Side-chain changes in a nanobody modelled against a Chryseobacterium sialidase family protein

The starting design was a 123-residue nanobody (VHH) that sat across strands and loops of a sialidase family protein from an unclassified Chryseobacterium, possibly a single domain of it. All structures and effects on binding were computational judgements from predicted complexes, not measurements.

Target: MYSVDFYDDHFGIAAGGDYTKQEANVNNIATTHDGGETWQIQASGQNAGYTTCVKIKPGSKGKEIIAVGDRHISYSSDFGKTWKKISDEKGFFVCEWADASTVVFAGNSRIAVLKLKF

Starting design: QVQLVETGGGLVQAGGSLRLSCVASGGTSNIIRMGWFRQAPGKERDFVAGIIIIGGRKYYQDSVKGRFTISRDNAKNTVYLQMNSLKPEDTAVYYCKAIVRGSGNPFSSYAVWGRGTLVTVSS

This is the structural model for those sequences.
């Protein structure tokens, strides 16, 4: 099962994997430019692994994306083509942009807020 | 197999309103987005409005923005298109579309279309 988000009727991103293989990072992220009819694999072997939630930053037109899994929080500024791990914090499963600089994370009876500097 | 059935089309005077319904059945938990398209005589099928199932973000063709509203009732697996301030150029067959997550391949998906419902706007 994978998480999916769309910016508009064209651009979207999906991510996931097998939760029993947390470090597996091959073919676990894809983007679409036709509203989900076709998908292109991105960042295979070049991401932090199993991902439970992806969310596109409001107003970014798909450029800026946060991803979270049990073992990582990661960020892309290039439409999901490359990723940087910005936290090794464990135990988060979901996220939501509260505004253009703030992301809220939840999981394992915890809530965390991350302020991003732009 | 996801199936889509549209209802609510008909004849209406310019300036009037109609509400279309699209009822989804089958593997509806696999639907990732739904939307409305329309096809006027002699034209290609054009996007009208869409909604992402998770999160509920909505999108509109510029020509219908402010006049049409897409909405969803999760309990009924139904997507609506409220069409206000209708114009003769809105005359078309309106189709419901779903993008459905494929089985066995994590990034496969496919489109499902309804049979369409005719909307005629007279001057």
């Amino acid at each position: 099962m994978y998480s999916v988000d769309f910016y508009d009727d064209h651009f979207g991103i999906a991510a996931g994997g097998d939760y029993t293989k947390q470090e597996a990072n091959v073919n676990n992220i894809a983007t679409t430019h036709d509203g989900g009819e076709t998908w292109q694999i991105q960042a295979s072997g070049q991401n932090a692994g199993y991902t439970t939630c992806v969310k596109i930053k409001p107003g970014s037109k798909g450029k800026e994306i946060i991803a979270v899994g049990d073992r990582h929080i990661s960020y892309s500024s290039d439409f999901g083509k490359t990723w940087k791990k910005i936290s090794d914090e464990k135990g988060f499963f979901v996220c939501e942009w509260a505004d253009a600089s703030t992301v809220v994370f939840a999981g394992n009876s915890r809530i965390a807020v991350l302020k991003l500097k732009f | 197999q996801v199936q889509l059935v549209e209802t609510g089309g008909g004849l209406v005077q310019a300036g009037g309103s109609l509400r279309l319904s699209c009822v989804a059945s089958g593997g509806t938990s696999n639907i990732i987005r739904m939307g409305w398209f329309r096809q006027a005589p002699g034209k290609e099928r054009d996007f009208v409005a869409g909604i992402i199932i998770i999160g509920g973000r909505k999108y509109y063709q510029d020509s219908v923005k402010g006049r049409f509203t897409i909405s969803r009732d999760n309990a009924k697996n139904t997507v609506y298109l409220q069409m206000n301030s209708l114009k003769p150029e809105d005359t078309a067959v309106y189709y419901c579309k779903a993008i459905v997550r494929g089985s066995g391949n994590p990034f496969s998906s496919y489109a499902v279309w309804g049979r369409g419902t005719l909307v005629t706007v007279s001057s």

Numbering runs sequentially along each chain, not by an antibody scheme. The binder's CDR1 and CDR2 lay along target residues Val4 to Asp9, with Arg57 salt-bridged to target Asp5. In CDR3, Lys97 paired with target Glu37, and Phe107 rested in a largely hydrophobic patch that included target Ala14, Ile29, Ala30, Trp39 and Ile41. Every change below was in the binder, and each variant was built on and compared with the reference, the best design up to that point.

1. Changing Ile32 to Val (CDR1) and Tyr59 to Arg (CDR2) lowered predicted affinity sharply. Ile32 had touched target Val4, while Tyr59 had hydrogen-bonded to the backbone of target Phe6 and lain against Tyr7 and Asp8. The variant could not be placed reliably, so neither change could be singled out.

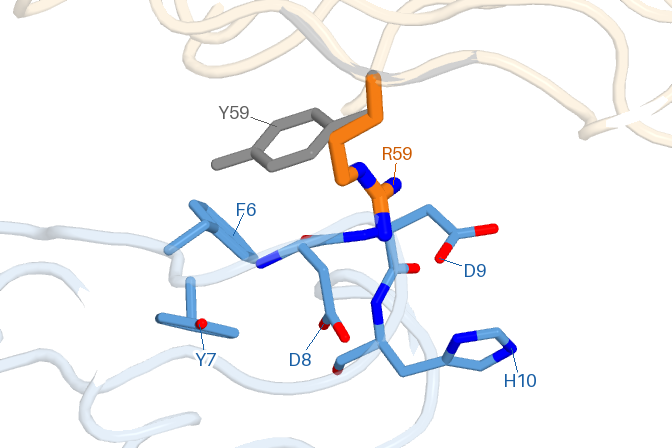
Tyr59 to Arg, laid onto the earlier pose near target Phe6, Tyr7 and Asp8, with the old side chain gray, the new one orange and target residues blue. Each close-up shows one of several predicted models, with close polar atoms joined by dashes; the text goes by what most predictions agree on, which may be fewer bonds.

2. With Arg33 to Trp (CDR1), Tyr59 to Phe and Arg101 to Tyr (CDR3), predicted affinity was far lower. Arg33 had hydrogen-bonded to the backbone of target Asp8 and Gly35, and Arg101 had touched target Tyr2. No dependable complex emerged. Losing polar groups at 33 and 59 may have contributed.

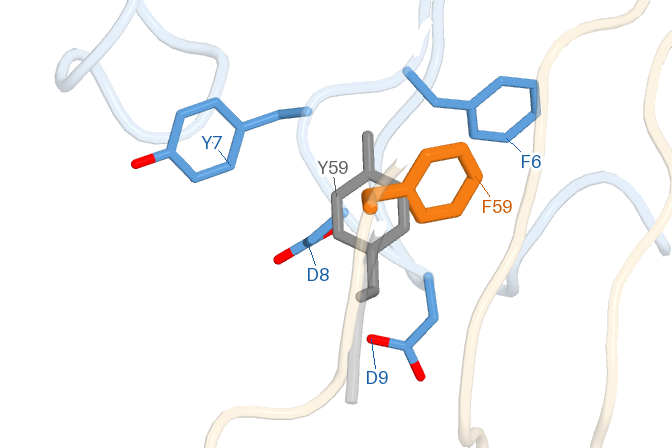
Tyr59 to Phe, with target Phe6, Tyr7, Asp8 and Asp9.

3. Lys97 to His and Phe107 to Tyr, both in CDR3, caused a large decrease in predicted affinity. The binding mode became uncertain. Histidine, shorter and mostly neutral, would be a poor partner for target Glu37, and the tyrosine hydroxyl may have been unwelcome in the hydrophobic patch.

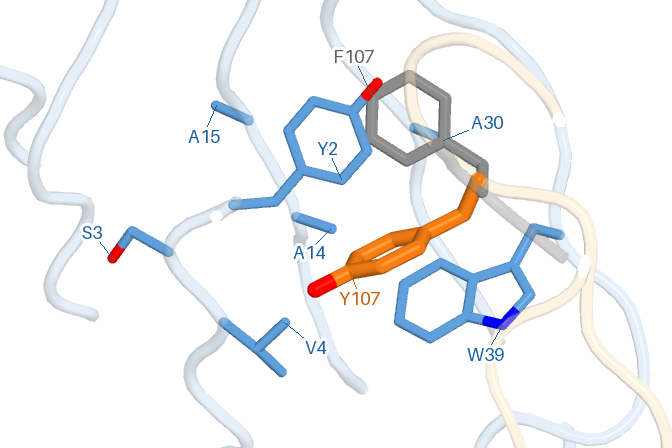
Phe107 to Tyr, with target Ala14, Ala15, Ala30 and Trp39.

4. Arg101 to Asn and Pro106 to Glu, both in CDR3, left predicted affinity essentially unchanged. Residue 101 traded contact with target Tyr2 for Met1, and residue 106 moved from grazing Tyr2 to grazing Asn27. Both positions appeared peripheral, and the starting design remained the reference.

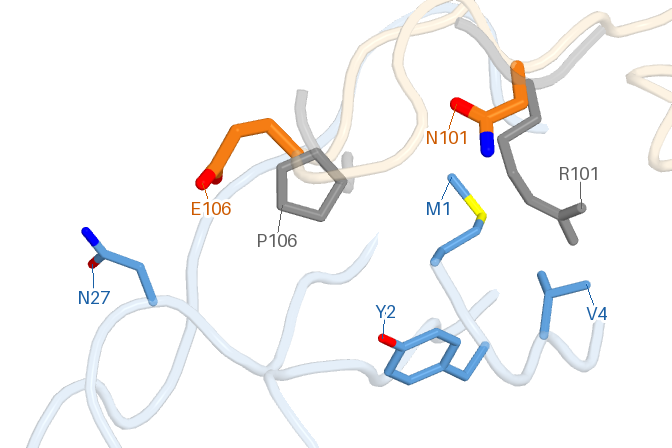
Pro106 to Glu and Arg101 to Asn, with target Met1, Tyr2 and Asn27.

5. Predicted affinity increased with Arg33 to Lys and Ile54 to Ser (CDR2). Lys33 kept the contacts with target Phe6 and Gly35, shifted a backbone hydrogen bond from Asp8 to Asp9, and formed a salt bridge with Asp9. Ser54 brushed target Val4 and Lys55, whereas the isoleucine had lacked a consistent partner, and binder Tyr59 gained contact with target Asp9. The new charge pair was a plausible, though not isolated, cause. This variant became the reference.

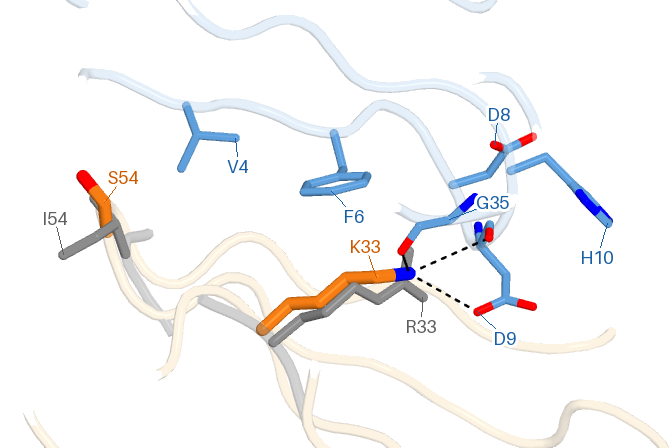
Arg33 to Lys and Ile54 to Ser, with target Val4, Phe6, Asp9 and Gly35.

6. Ile32 to Asn together with Arg57 to Asn (CDR2) gave much lower predicted affinity. Ile32 had covered target Val4 and Phe6, and Arg57 had bridged to Asp5 while hydrogen-bonding to the Phe6 backbone. No pose was trustworthy, perhaps because short, neutral asparagine replaced neither the hydrophobic surface nor the charge.

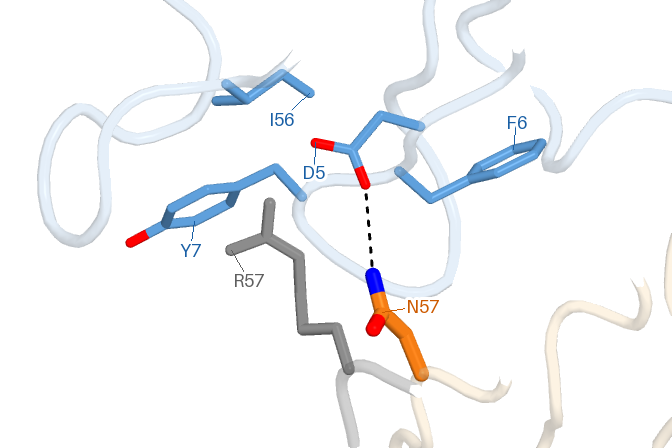
Arg57 to Asn, with target Asp5, Phe6 and Tyr7.

7. A steep decrease in predicted affinity followed Gly55 to Lys (CDR2), Phe107 to Leu and Ala111 to Ile (CDR3). Gly55 had lain just within reach of target Lys55, and Ala111 against target Glu37. The complex was poorly defined. The new lysine may have repelled the target's own, and leucine offered the hydrophobic patch less surface than a phenyl ring.

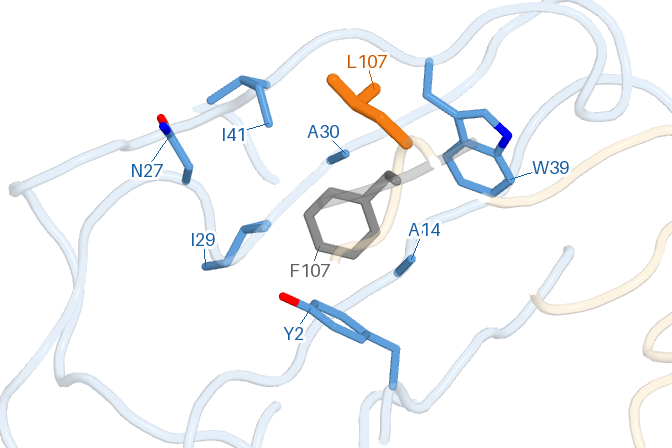
Phe107 to Leu, with target Ala14, Ile29, Ala30, Trp39 and Ile41.

8. For Arg57 to Val, Lys97 to Tyr and Arg101 to Ile, predicted affinity was again far lower. These changes removed the salt-bridge partners of target Asp5 and Glu37, and no reliable placement was found. Those losses seemed likelier causes than the change at 101, which had tolerated asparagine.

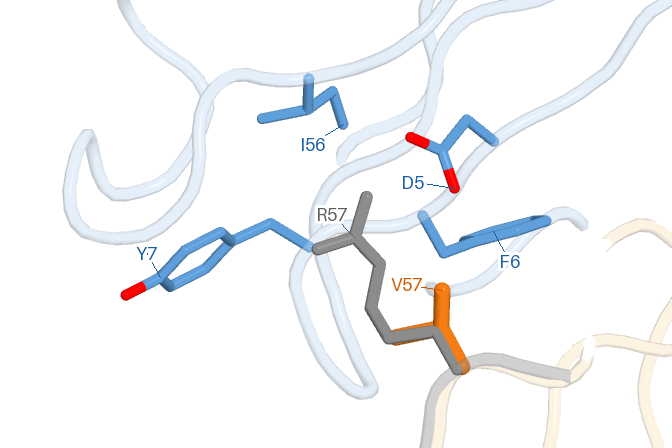
Arg57 to Val, laid onto the earlier pose near target Asp5, Phe6 and Tyr7.

9. Tyr59 to Lys, Asn105 to Met (CDR3) and Phe107 to Leu decreased predicted affinity greatly. Tyr59 had rested against target Asp8 and Asp9, while Asn105 had no regular partner. The pose was unresolved. The shared Leu107 in this variant and variant 7 cast suspicion on that change without proving it responsible.

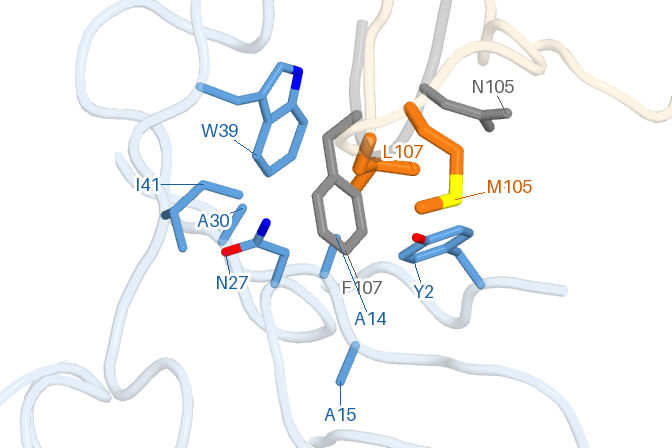
Phe107 to Leu and Asn105 to Met, with target Ala14, Ala30, Trp39 and Ile41.

10. Arg57 to Lys with Ser109 to Ala (CDR3) gave higher predicted affinity. Lys57 preserved both the salt bridge to target Asp5 and the hydrogen bond to the Phe6 backbone, and binder Ile52 gained contact with Asp5. However, Ala109 gave up the serine's hydrogen bonds to target Gly36 and Trp39, only skimming that loop, and Lys33 lost its bond to the target Asp9 backbone. The contacts did not readily explain the gain. Both changes passed into the new reference.

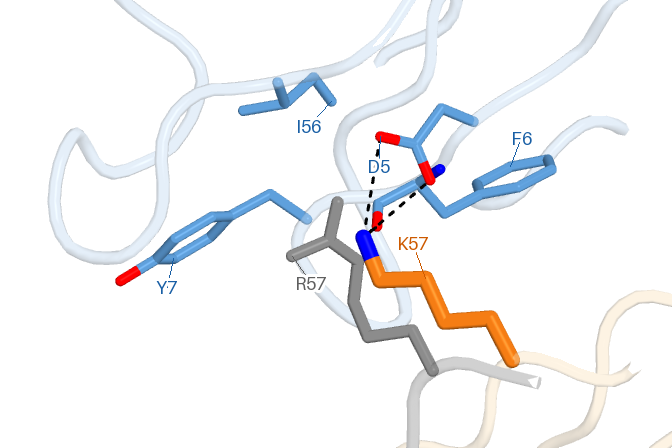
Arg57 to Lys, with target Asp5, Phe6 and Tyr7.

11. After Ile32 to Tyr and Phe107 to Val, predicted affinity was markedly lower. Tyr32 still touched target Val4 but no longer Met1. Val107 only grazed target Ala30 and Ile41, where phenylalanine had spanned the whole patch. Binder Ala109 settled against target Trp39, but Ile52 parted from target Asp5 and Ala111 from target Glu37. Valine was probably too small for the patch.

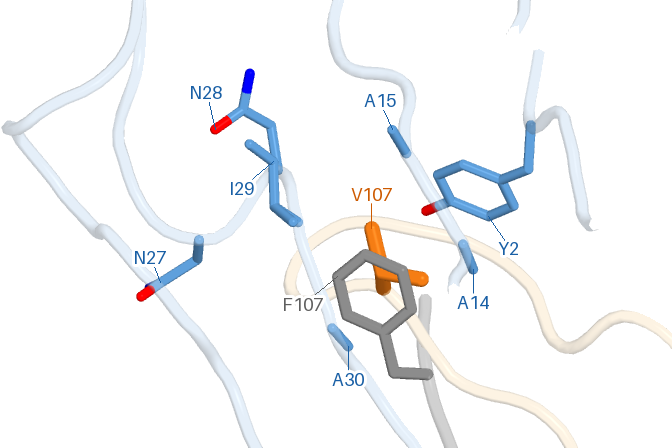
Phe107 to Val, with target Ala14, Asn28, Ile29 and Ala30.

12. Gly55 to Asp, Tyr59 to Asn and Ala111 to Lys increased predicted affinity. Asp55, at a position previously without a stable contact, formed a salt bridge with target Lys55, although it also approached the like-charged Asp5. Lys111 added a salt bridge to the existing contact with target Glu37. Asn59 stayed against target Asp8 but lost Phe6. The added charge pairs presumably outweighed these costs, and all three changes entered the reference.

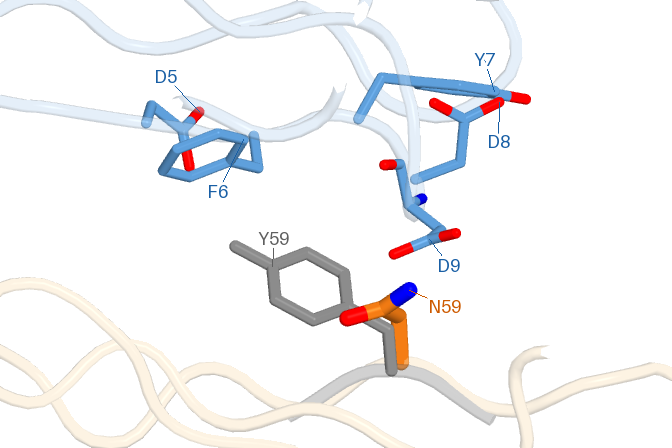
Tyr59 to Asn, with target Phe6, Tyr7, Asp8 and Asp9.

13. Predicted affinity decreased heavily with Ile32 to Pro and Pro106 to Tyr. Ile32 had lain against target Val4, whereas Pro106 had made no lasting contact. The variant lacked a credible pose. Moving a proline into one loop and out of another may have altered their shapes.

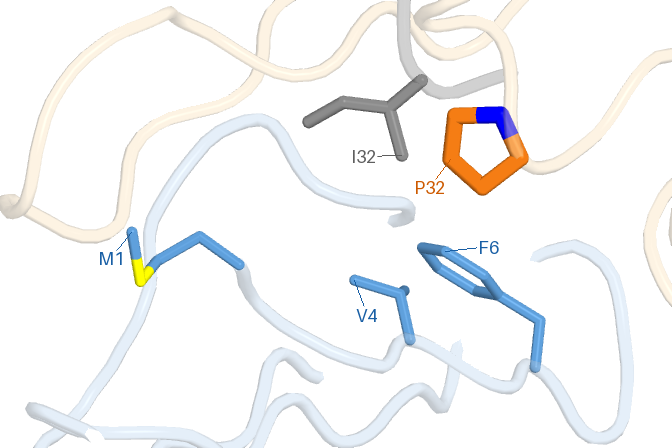
Ile32 to Pro, with target Met1, Val4 and Phe6.

14. Lys33 to Ile, Lys57 to Arg and Phe107 to His yielded far lower predicted affinity. The binder's position was uncertain. Isoleucine could not replace the lysine's hydrogen bond to the target Gly35 backbone, and histidine put a smaller, polar ring in the hydrophobic patch. Arg57 was a less likely cause, having paired with target Asp5 in earlier references.

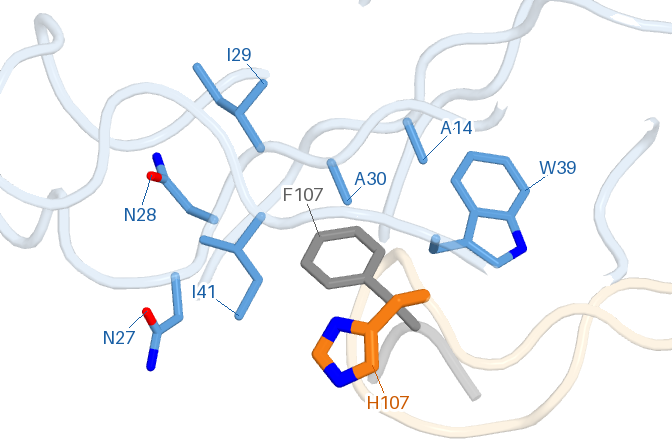
Phe107 to His, with target Ala14, Ile29, Ala30, Trp39 and Ile41.

15. The combination of Lys33 to Phe, Ile52 to Gly (CDR2) and Ile99 to Ala (CDR3) greatly lowered predicted affinity. Ile52 had covered target Asp5 and Phe6, and Ile99 had covered Gly36 and Glu37. No convincing complex was obtained, possibly because both side chains were cut back as the amine at 33 was lost.

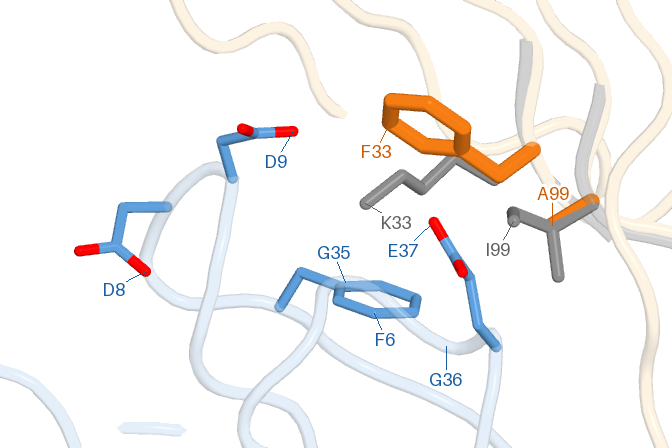
Lys33 to Phe and Ile99 to Ala, laid onto the earlier pose near target Phe6, Gly35, Gly36 and Glu37.

16. With Lys33 to Phe, Ser54 to Leu and Phe107 to Asp, the decrease in predicted affinity was large. Ser54 had only brushed target Val4, and the variant's pose was indeterminate. Burying a carboxylate in the hydrophobic patch would be costly, and position 33 again lost its hydrogen-bond donor.

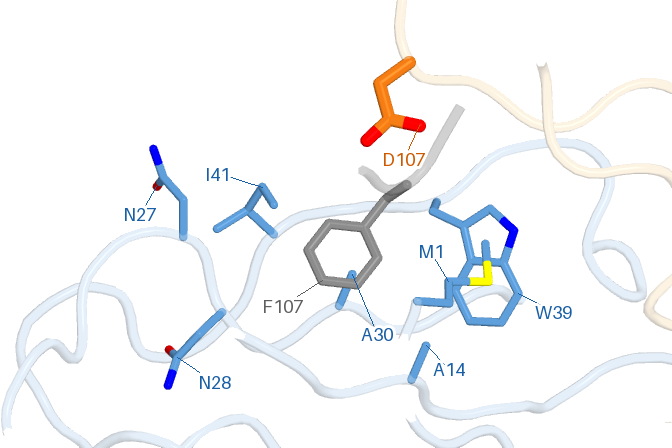
Phe107 to Asp, with target Ala14, Ala30, Trp39 and Ile41.

17. Ile52 to Val and Lys111 to Asp made predicted affinity much lower. No reliable arrangement was found. Aspartate would have turned the attraction to target Glu37 into repulsion, while valine offered less cover for target Asp5 and Phe6.

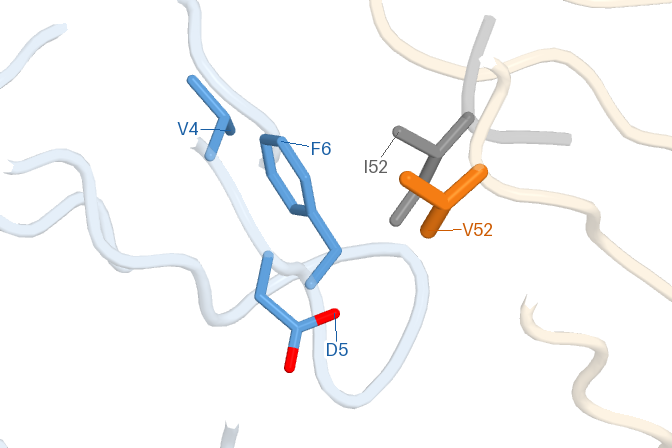
Ile52 to Val, with target Val4, Asp5 and Phe6.

Variant 12 was the best design overall, with a confidently modelled interface and far higher predicted affinity than the start. It carried Lys33, Ser54, Asp55, Lys57, Asn59, Ala109 and Lys111.

Final design: QVQLVETGGGLVQAGGSLRLSCVASGGTSNIIKMGWFRQAPGKERDFVAGIIISDGKKNYQDSVKGRFTISRDNAKNTVYLQMNSLKPEDTAVYYCKAIVRGSGNPFSAYKVWGRGTLVTVSS

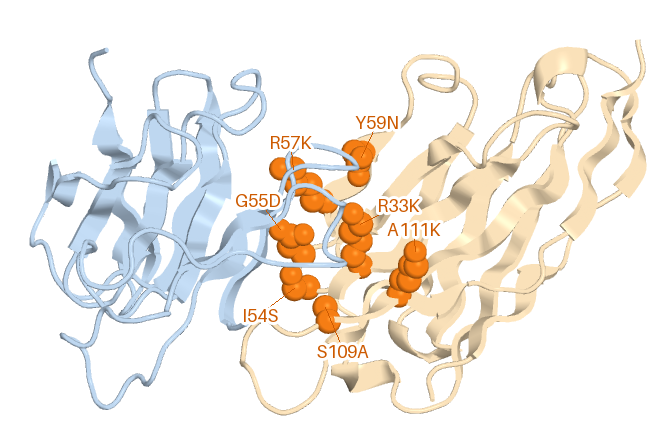
The final complex, with the target pale blue, the binder pale orange and side chains differing from the start as orange spheres.

Because changes always came in groups, the preferences of this target were inferred rather than isolated. The predictions favored phenylalanine at binder position 107, filling the patch around target Ala14, Ile29, Ala30, Trp39 and Ile41. Around it they favored complementary charges: lysine at 57 for target Asp5, lysines at 97 and 111 for Glu37, and aspartate at 55 for Lys55. Lysine also suited position 33, beside target Phe6 and the Gly35 backbone, although its bridge to Asp9 did not persist. Isoleucines at 32, 52 and 99 and framework Phe47 supplied the remaining packing, with asparagine at 59 against target Asp8. Position 109 did not need its hydrogen bonds, and 101 and 106 allowed some variation. The predictions disfavored smaller or more polar residues at 107, hydrophobic residues at 33, replacing those isoleucines, and removing or reversing the positive charges facing target Asp5 and Glu37.